The target is a bacterial CheY response receiver associated with methyl-accepting chemotaxis proteins of classes 40H and 40+24H.

Target sequence: MNSKSLKKVLIVDDEQSILKSLSYVLKMDGVEVLACSEIEQAEEALESTRFDLVITDIRMSGVNGIEGLELLTYVRERYHSEVIIMTGYGTEEMEAEAYRRGALCYFRKPVDLGELVKKVAEIGIPVKSTFTC

Starting minibinder, 70 residues: EEKYIAALFSAKDKNGKSLYLIMIVKEDSDSDEPVQIFLPPKAFDKINKKGFTIYLKEVNGRPTVEAKKQ

The site on the target comprised a helix face running from Q16 to V25 and a neighboring stretch from K109 to G114, with E15 and G88 at one edge. The binder laid its first strand along this site, pairing its backbone with target V111 and L113, while its second strand and the following loop covered the helix. All structures and effects on binding described here are a prediction model's plausible estimates, and none was measured.

The first variant combined F9V and K12Y. Binder F9 had nestled among target I18, S21, L22, V111 and L113, and binder K12 had formed a salt bridge with target D112. The pair was computed to be strongly unfavorable. No reliable pose emerged, perhaps because valine left a hydrophobic hollow underfilled, though either mutation could have been responsible.

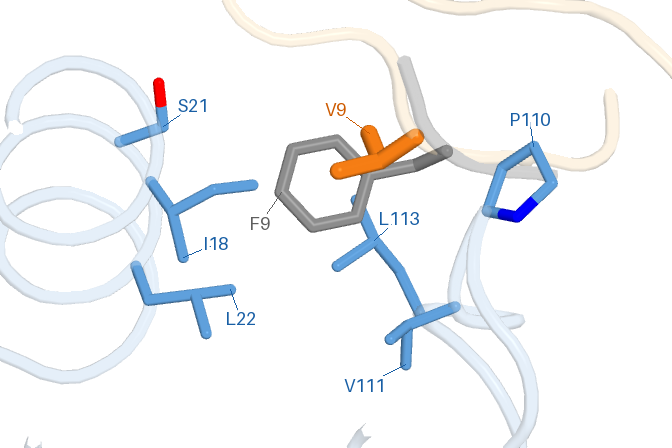
F9V beside target I18, S21, L22, V111 and L113, with the old side chain gray, the new one orange and target residues blue. Throughout, dashed lines are the polar contacts of just the one model drawn; the description keeps to bonds found in a majority of the models.

F9V was next paired with S10Y. Binder S10 had hydrogen-bonded to the backbone of target P110 and D112, while its own backbone paired with target V111 and L113. This was a far poorer predicted binder, with no dependable placement. The shared valine became a suspect, but it was never tested alone.

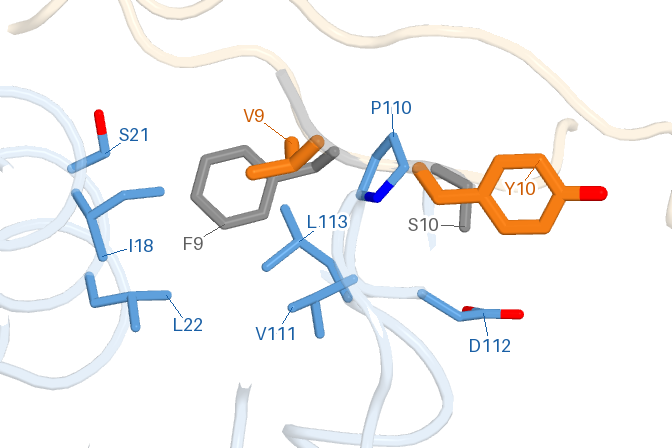
S10Y and F9V near target I18, L22 and P110 through L113.

F9M alone exchanged the same aromatic ring, lodged between the target helix and V111 and L113, for a flexible chain. It was computed to be favorable and became the current lead. M9 touched target L22 and L113, and elsewhere binder R62 gained a salt bridge to target E15, although binder M23 lost contact with target V25. Methionine may have let the binder settle differently while keeping the position hydrophobic.

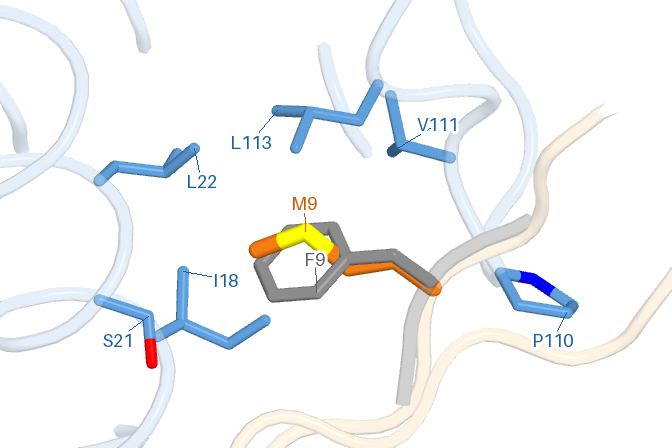
F9M among target I18, S21, L22, V111 and L113.

I5Y changed a binder residue that rested against target Q16, S17 and K20. The result was a much poorer predicted binder that could not be placed with confidence. A tyrosine ring was probably too bulky so close to the helix.

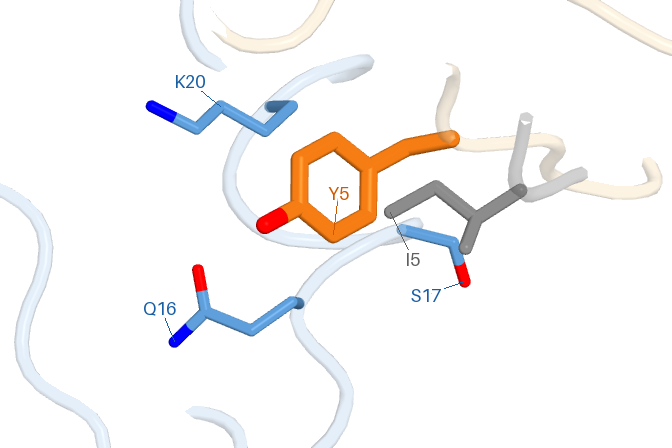
I5Y beside target Q16, S17 and K20.

Another variant joined M9F to M23N. Binder M9 had touched target L22 and L113, and M23 had leaned on target S21. Together the mutations were computed to be highly unfavorable. Phenylalanine recovered its earlier contacts and N23 hydrogen-bonded to target S21, but binder R62 left the interface. Undoing F9M likely explained part of the loss, and a short polar residue at 23 may have added to it.

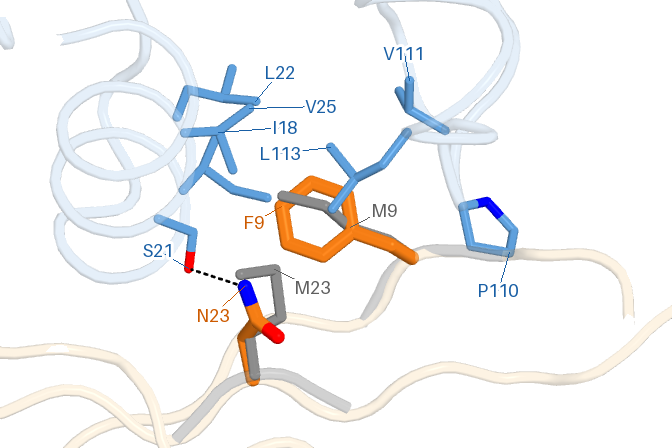
M9F and M23N with target I18, S21, L22, V25 and L113.

M23N was then combined with E27K, altering both the contact with target S21 and a loop residue whose backbone hydrogen-bonded to target K20. This variant was a far poorer predicted binder and had no convincing pose. Losing the nonpolar methionine was again a plausible cause, though inseparable from the charge reversal.

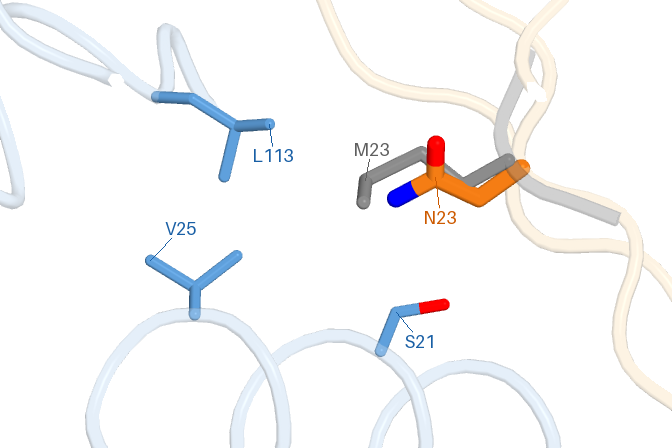
M23N near target S21, V25 and L113.

P41L and R62E came together. Binder P41 had no consistent target contact, whereas R62 bridged to target E15, touched G88 and lay near the positive K109. The combination was a better predicted binder and became the current lead, carrying M9, L41 and E62. L41 made no steady contact either, and E62 still touched target G88 but now faced the negative E15. One charge repulsion had replaced another and a salt bridge was gone, so the contacts did not explain the gain.

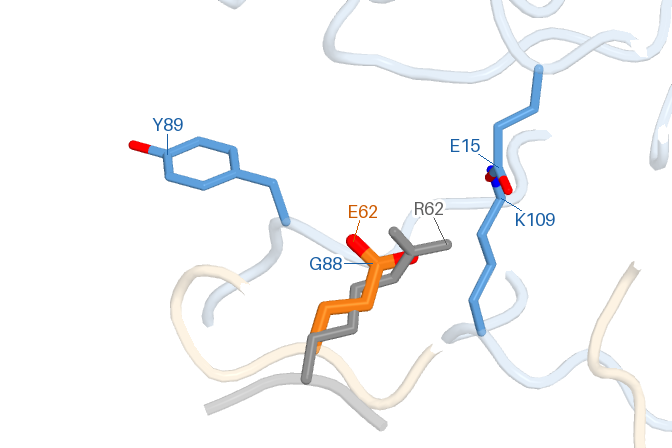
R62E among target E15, G88, Y89 and K109.

S10P replaced the serine that hydrogen-bonded along target P110 through L113. It was computed to be severely unfavorable, leaving no trustworthy pose. Proline lacks a backbone amide hydrogen and fits poorly in a paired strand, so it probably broke the pairing with the target.

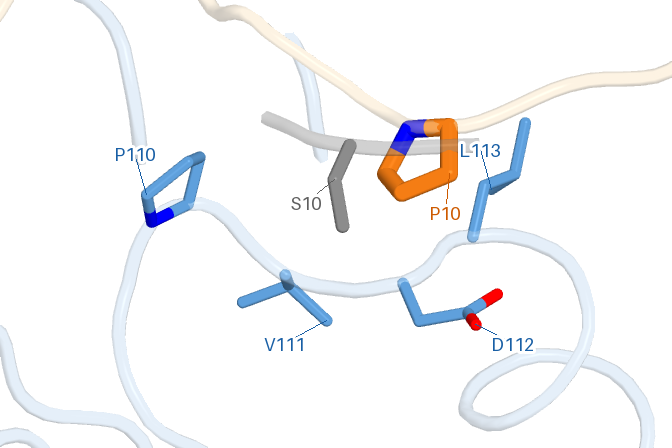
S10P alongside target P110, V111, D112 and L113.

K12Y and E33F put aromatic rings in place of the lysine bridging to target D112 and the glutamate lying against target Y24. A much poorer predicted binder resulted. Both rings touched those same partners, but the salt bridge was lost. That loss or the added bulk may have mattered; the contacts alone did not account for so large a drop.

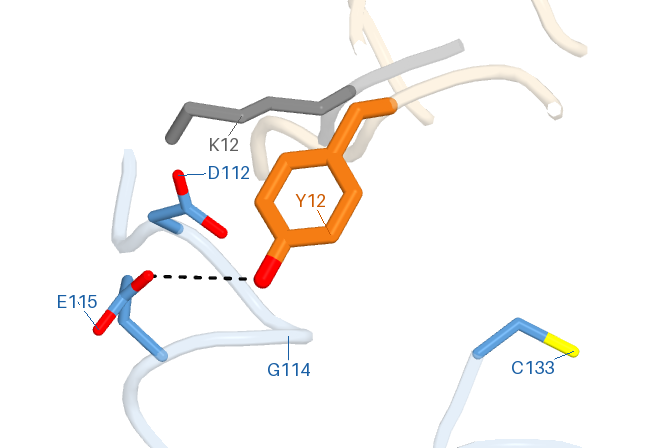
K12Y near target D112, G114, E115 and C133.

A6T was tried with P34D. The backbone of binder A6 had hydrogen-bonded to target S17, and P34 had sat against target Y24. These mutations were computed to be very unfavorable, and the pose became uncertain. Threonine may have crowded the helix, or aspartate may have been a poor partner for the aromatic ring.

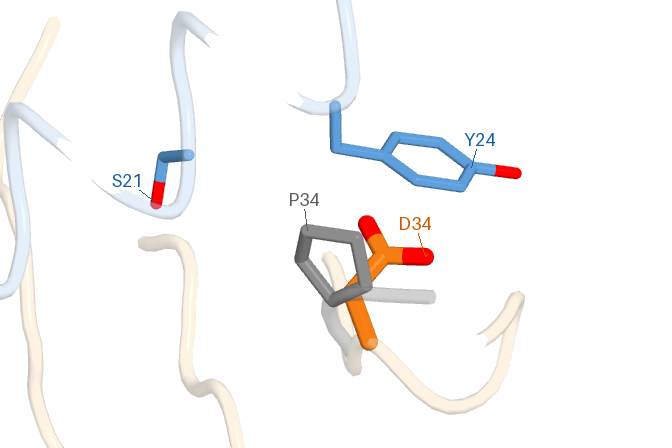
P34D near target S21 and Y24, with the variant laid onto the current lead's pose.

M9I and S10K altered adjacent strand positions, the first touching target L22 and L113 and the second bonded along target P110 through L113. The variant was a poorer predicted binder. I9 contacted target V111 and L113, while K10 rested on target P110 and kept the backbone pairing but lost serine's side-chain hydrogen bonds. The surviving pairing may explain why the setback was milder than with proline.

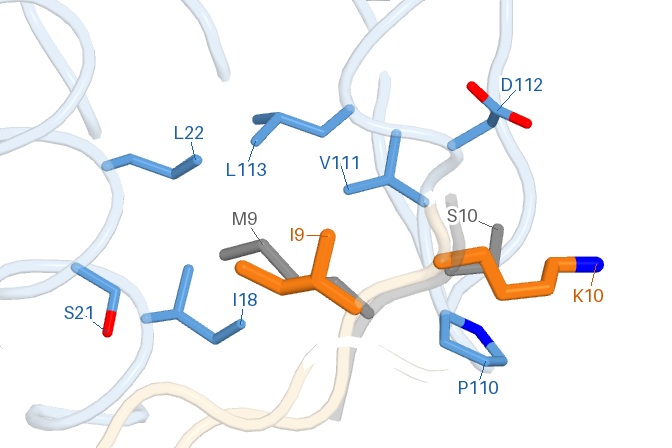
S10K and M9I beside target I18, L22 and P110 through L113.

S10I was combined with E62R, replacing that same hydrogen-bonding serine and the glutamate next to target E15 and G88. This pair was computed to be favorable, giving a current lead with M9, I10, L41 and R62. I10 kept the backbone pairing and lay against target P110, V111 and D112, and R62 regained its salt bridge to target E15. Binder M9 shifted from target L22 to V111. Isoleucine suits a strand and may have repaid the lost hydrogen bonds with nonpolar contact, but neither mutation was isolated.

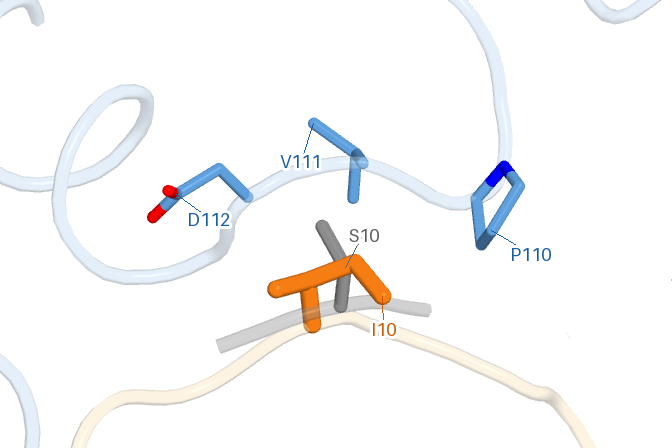
S10I against target P110, V111 and D112.

A6V and I10P changed the alanine bonded to target S17 and the isoleucine covering target P110 through D112. They made a far poorer predicted binder with no settled pose. Proline alone could plausibly have done this, so the effect of valine remained unclear.

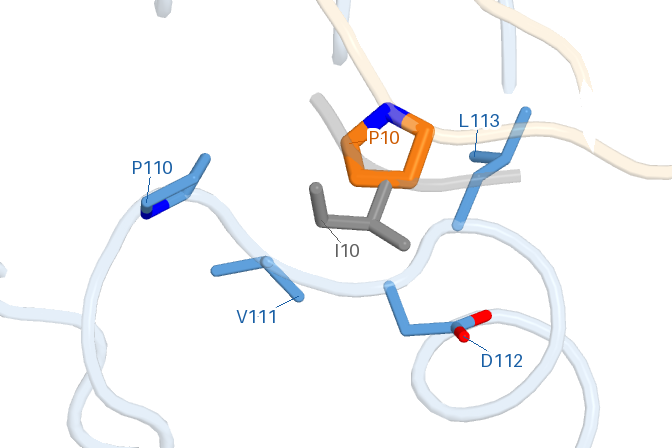
I10P beside target P110, V111, D112 and L113.

E33M and R62S replaced the binder residues that hydrogen-bonded to target Y24 and bridged to target E15. The change was computed to be roughly neutral, and the current lead was kept. M33 still touched target Y24 and S62 still touched target G88. Both polar interactions therefore seemed dispensable, unless opposing effects cancelled.

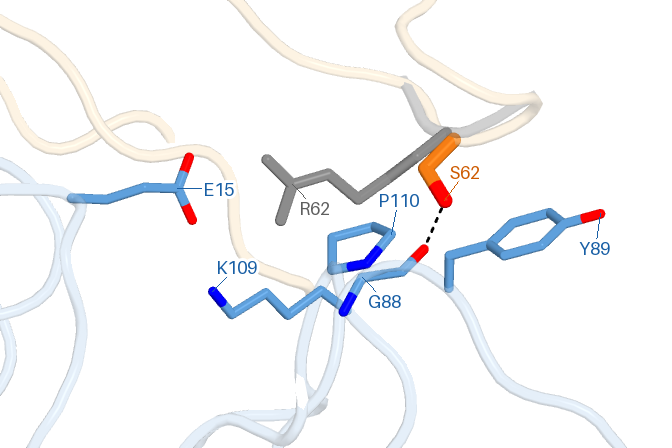
R62S among target E15, G88, Y89, K109 and P110.

A6N and E33Y revisited the binder positions facing target S17 and Y24, respectively. The variant was computed to be strongly unfavorable and could not be positioned reliably. Position 6 may have little room, or an aromatic residue at 33 may fit badly; both readings agreed with the earlier variants.

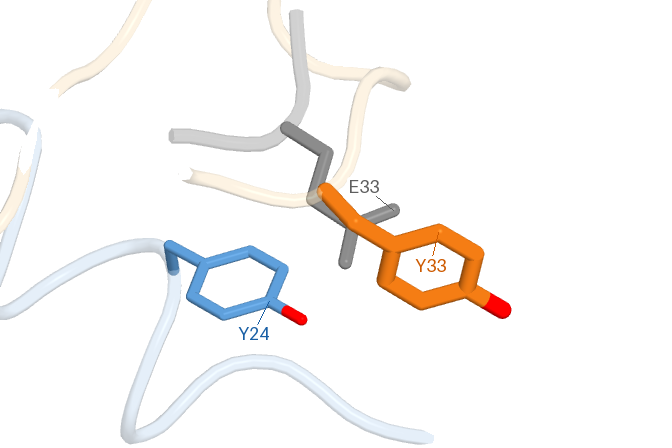
E33Y next to target Y24.

I10P was also made alone, removing the isoleucine whose backbone paired with target V111 and L113. It was a much poorer predicted binder, again without a credible pose. Proline was thus enough for a large predicted loss whether it replaced serine or isoleucine, consistent with a need for backbone pairing.

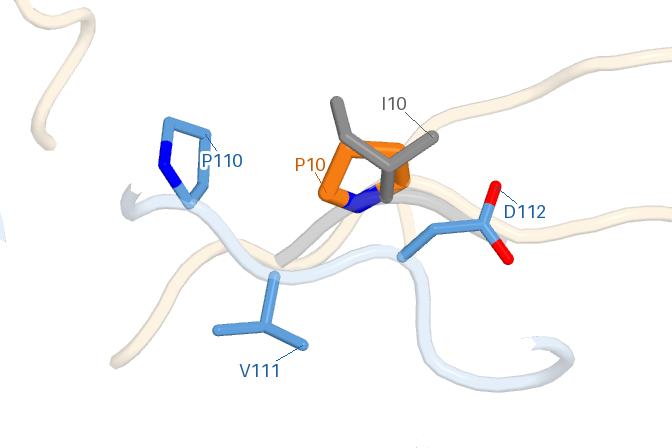
I10P with target P110, V111 and D112.

K12H and D30Q replaced the binder's salt-bridge partners for target D112 and K20. Predicted binding was essentially unchanged, and the current lead stayed. H12 only grazed target D112 and C133, and Q30 scarcely reached target K20. These bridges apparently contributed little, which suggested that the earlier K12Y and E33F variant suffered more from its rings than from lost charge.

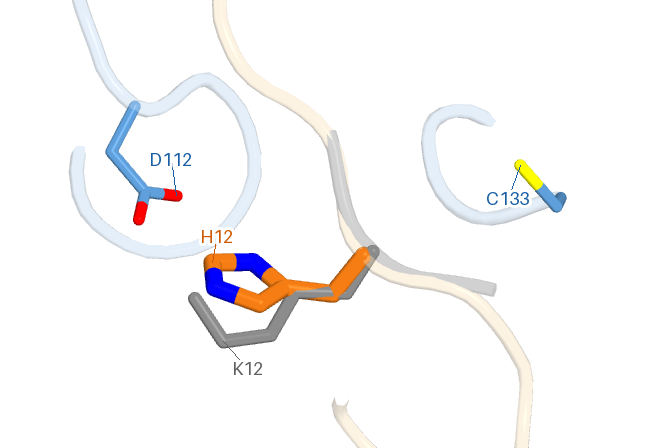
K12H near target D112 and C133.

The best design overall carried F9M, S10I and P41L, with arginine restored at 62. It was a far better predicted binder than the start, and its interface was modelled with confidence.

Final sequence: EEKYIAALMIAKDKNGKSLYLIMIVKEDSDSDEPVQIFLPLKAFDKINKKGFTIYLKEVNGRPTVEAKKQ

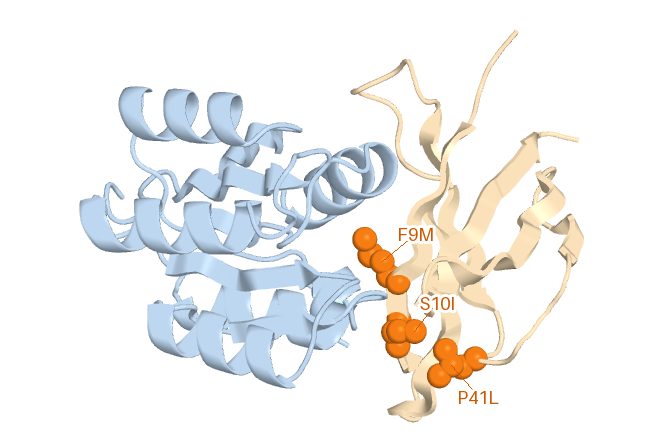
The final complex, with the target pale blue, the binder pale orange and the side chains that differ from the start as orange spheres.

Against this target, the predictions favor a binder strand that pairs its backbone with target V111 and L113 and presents fitted nonpolar side chains. Binder position 10 needs an available backbone amide, with isoleucine present in the best design and proline clearly disfavored. At 9, flexible methionine is preferred to phenylalanine, while valine and isoleucine appeared only in losing pairs. Along the target helix, the predictions favor isoleucine over tyrosine at binder position 5 and, on evidence from paired mutations only, a small alanine at 6, methionine at 23 and proline at 34.

The salt bridges from binder positions 12, 30 and 62 appear more negotiable, and any role of binder L41 is unexplained. Above all, the predictions argue against interrupting the paired strand. More tentatively, they also disfavor polar replacements at 23 and 34 and aromatic rings at 10, 12 and 33.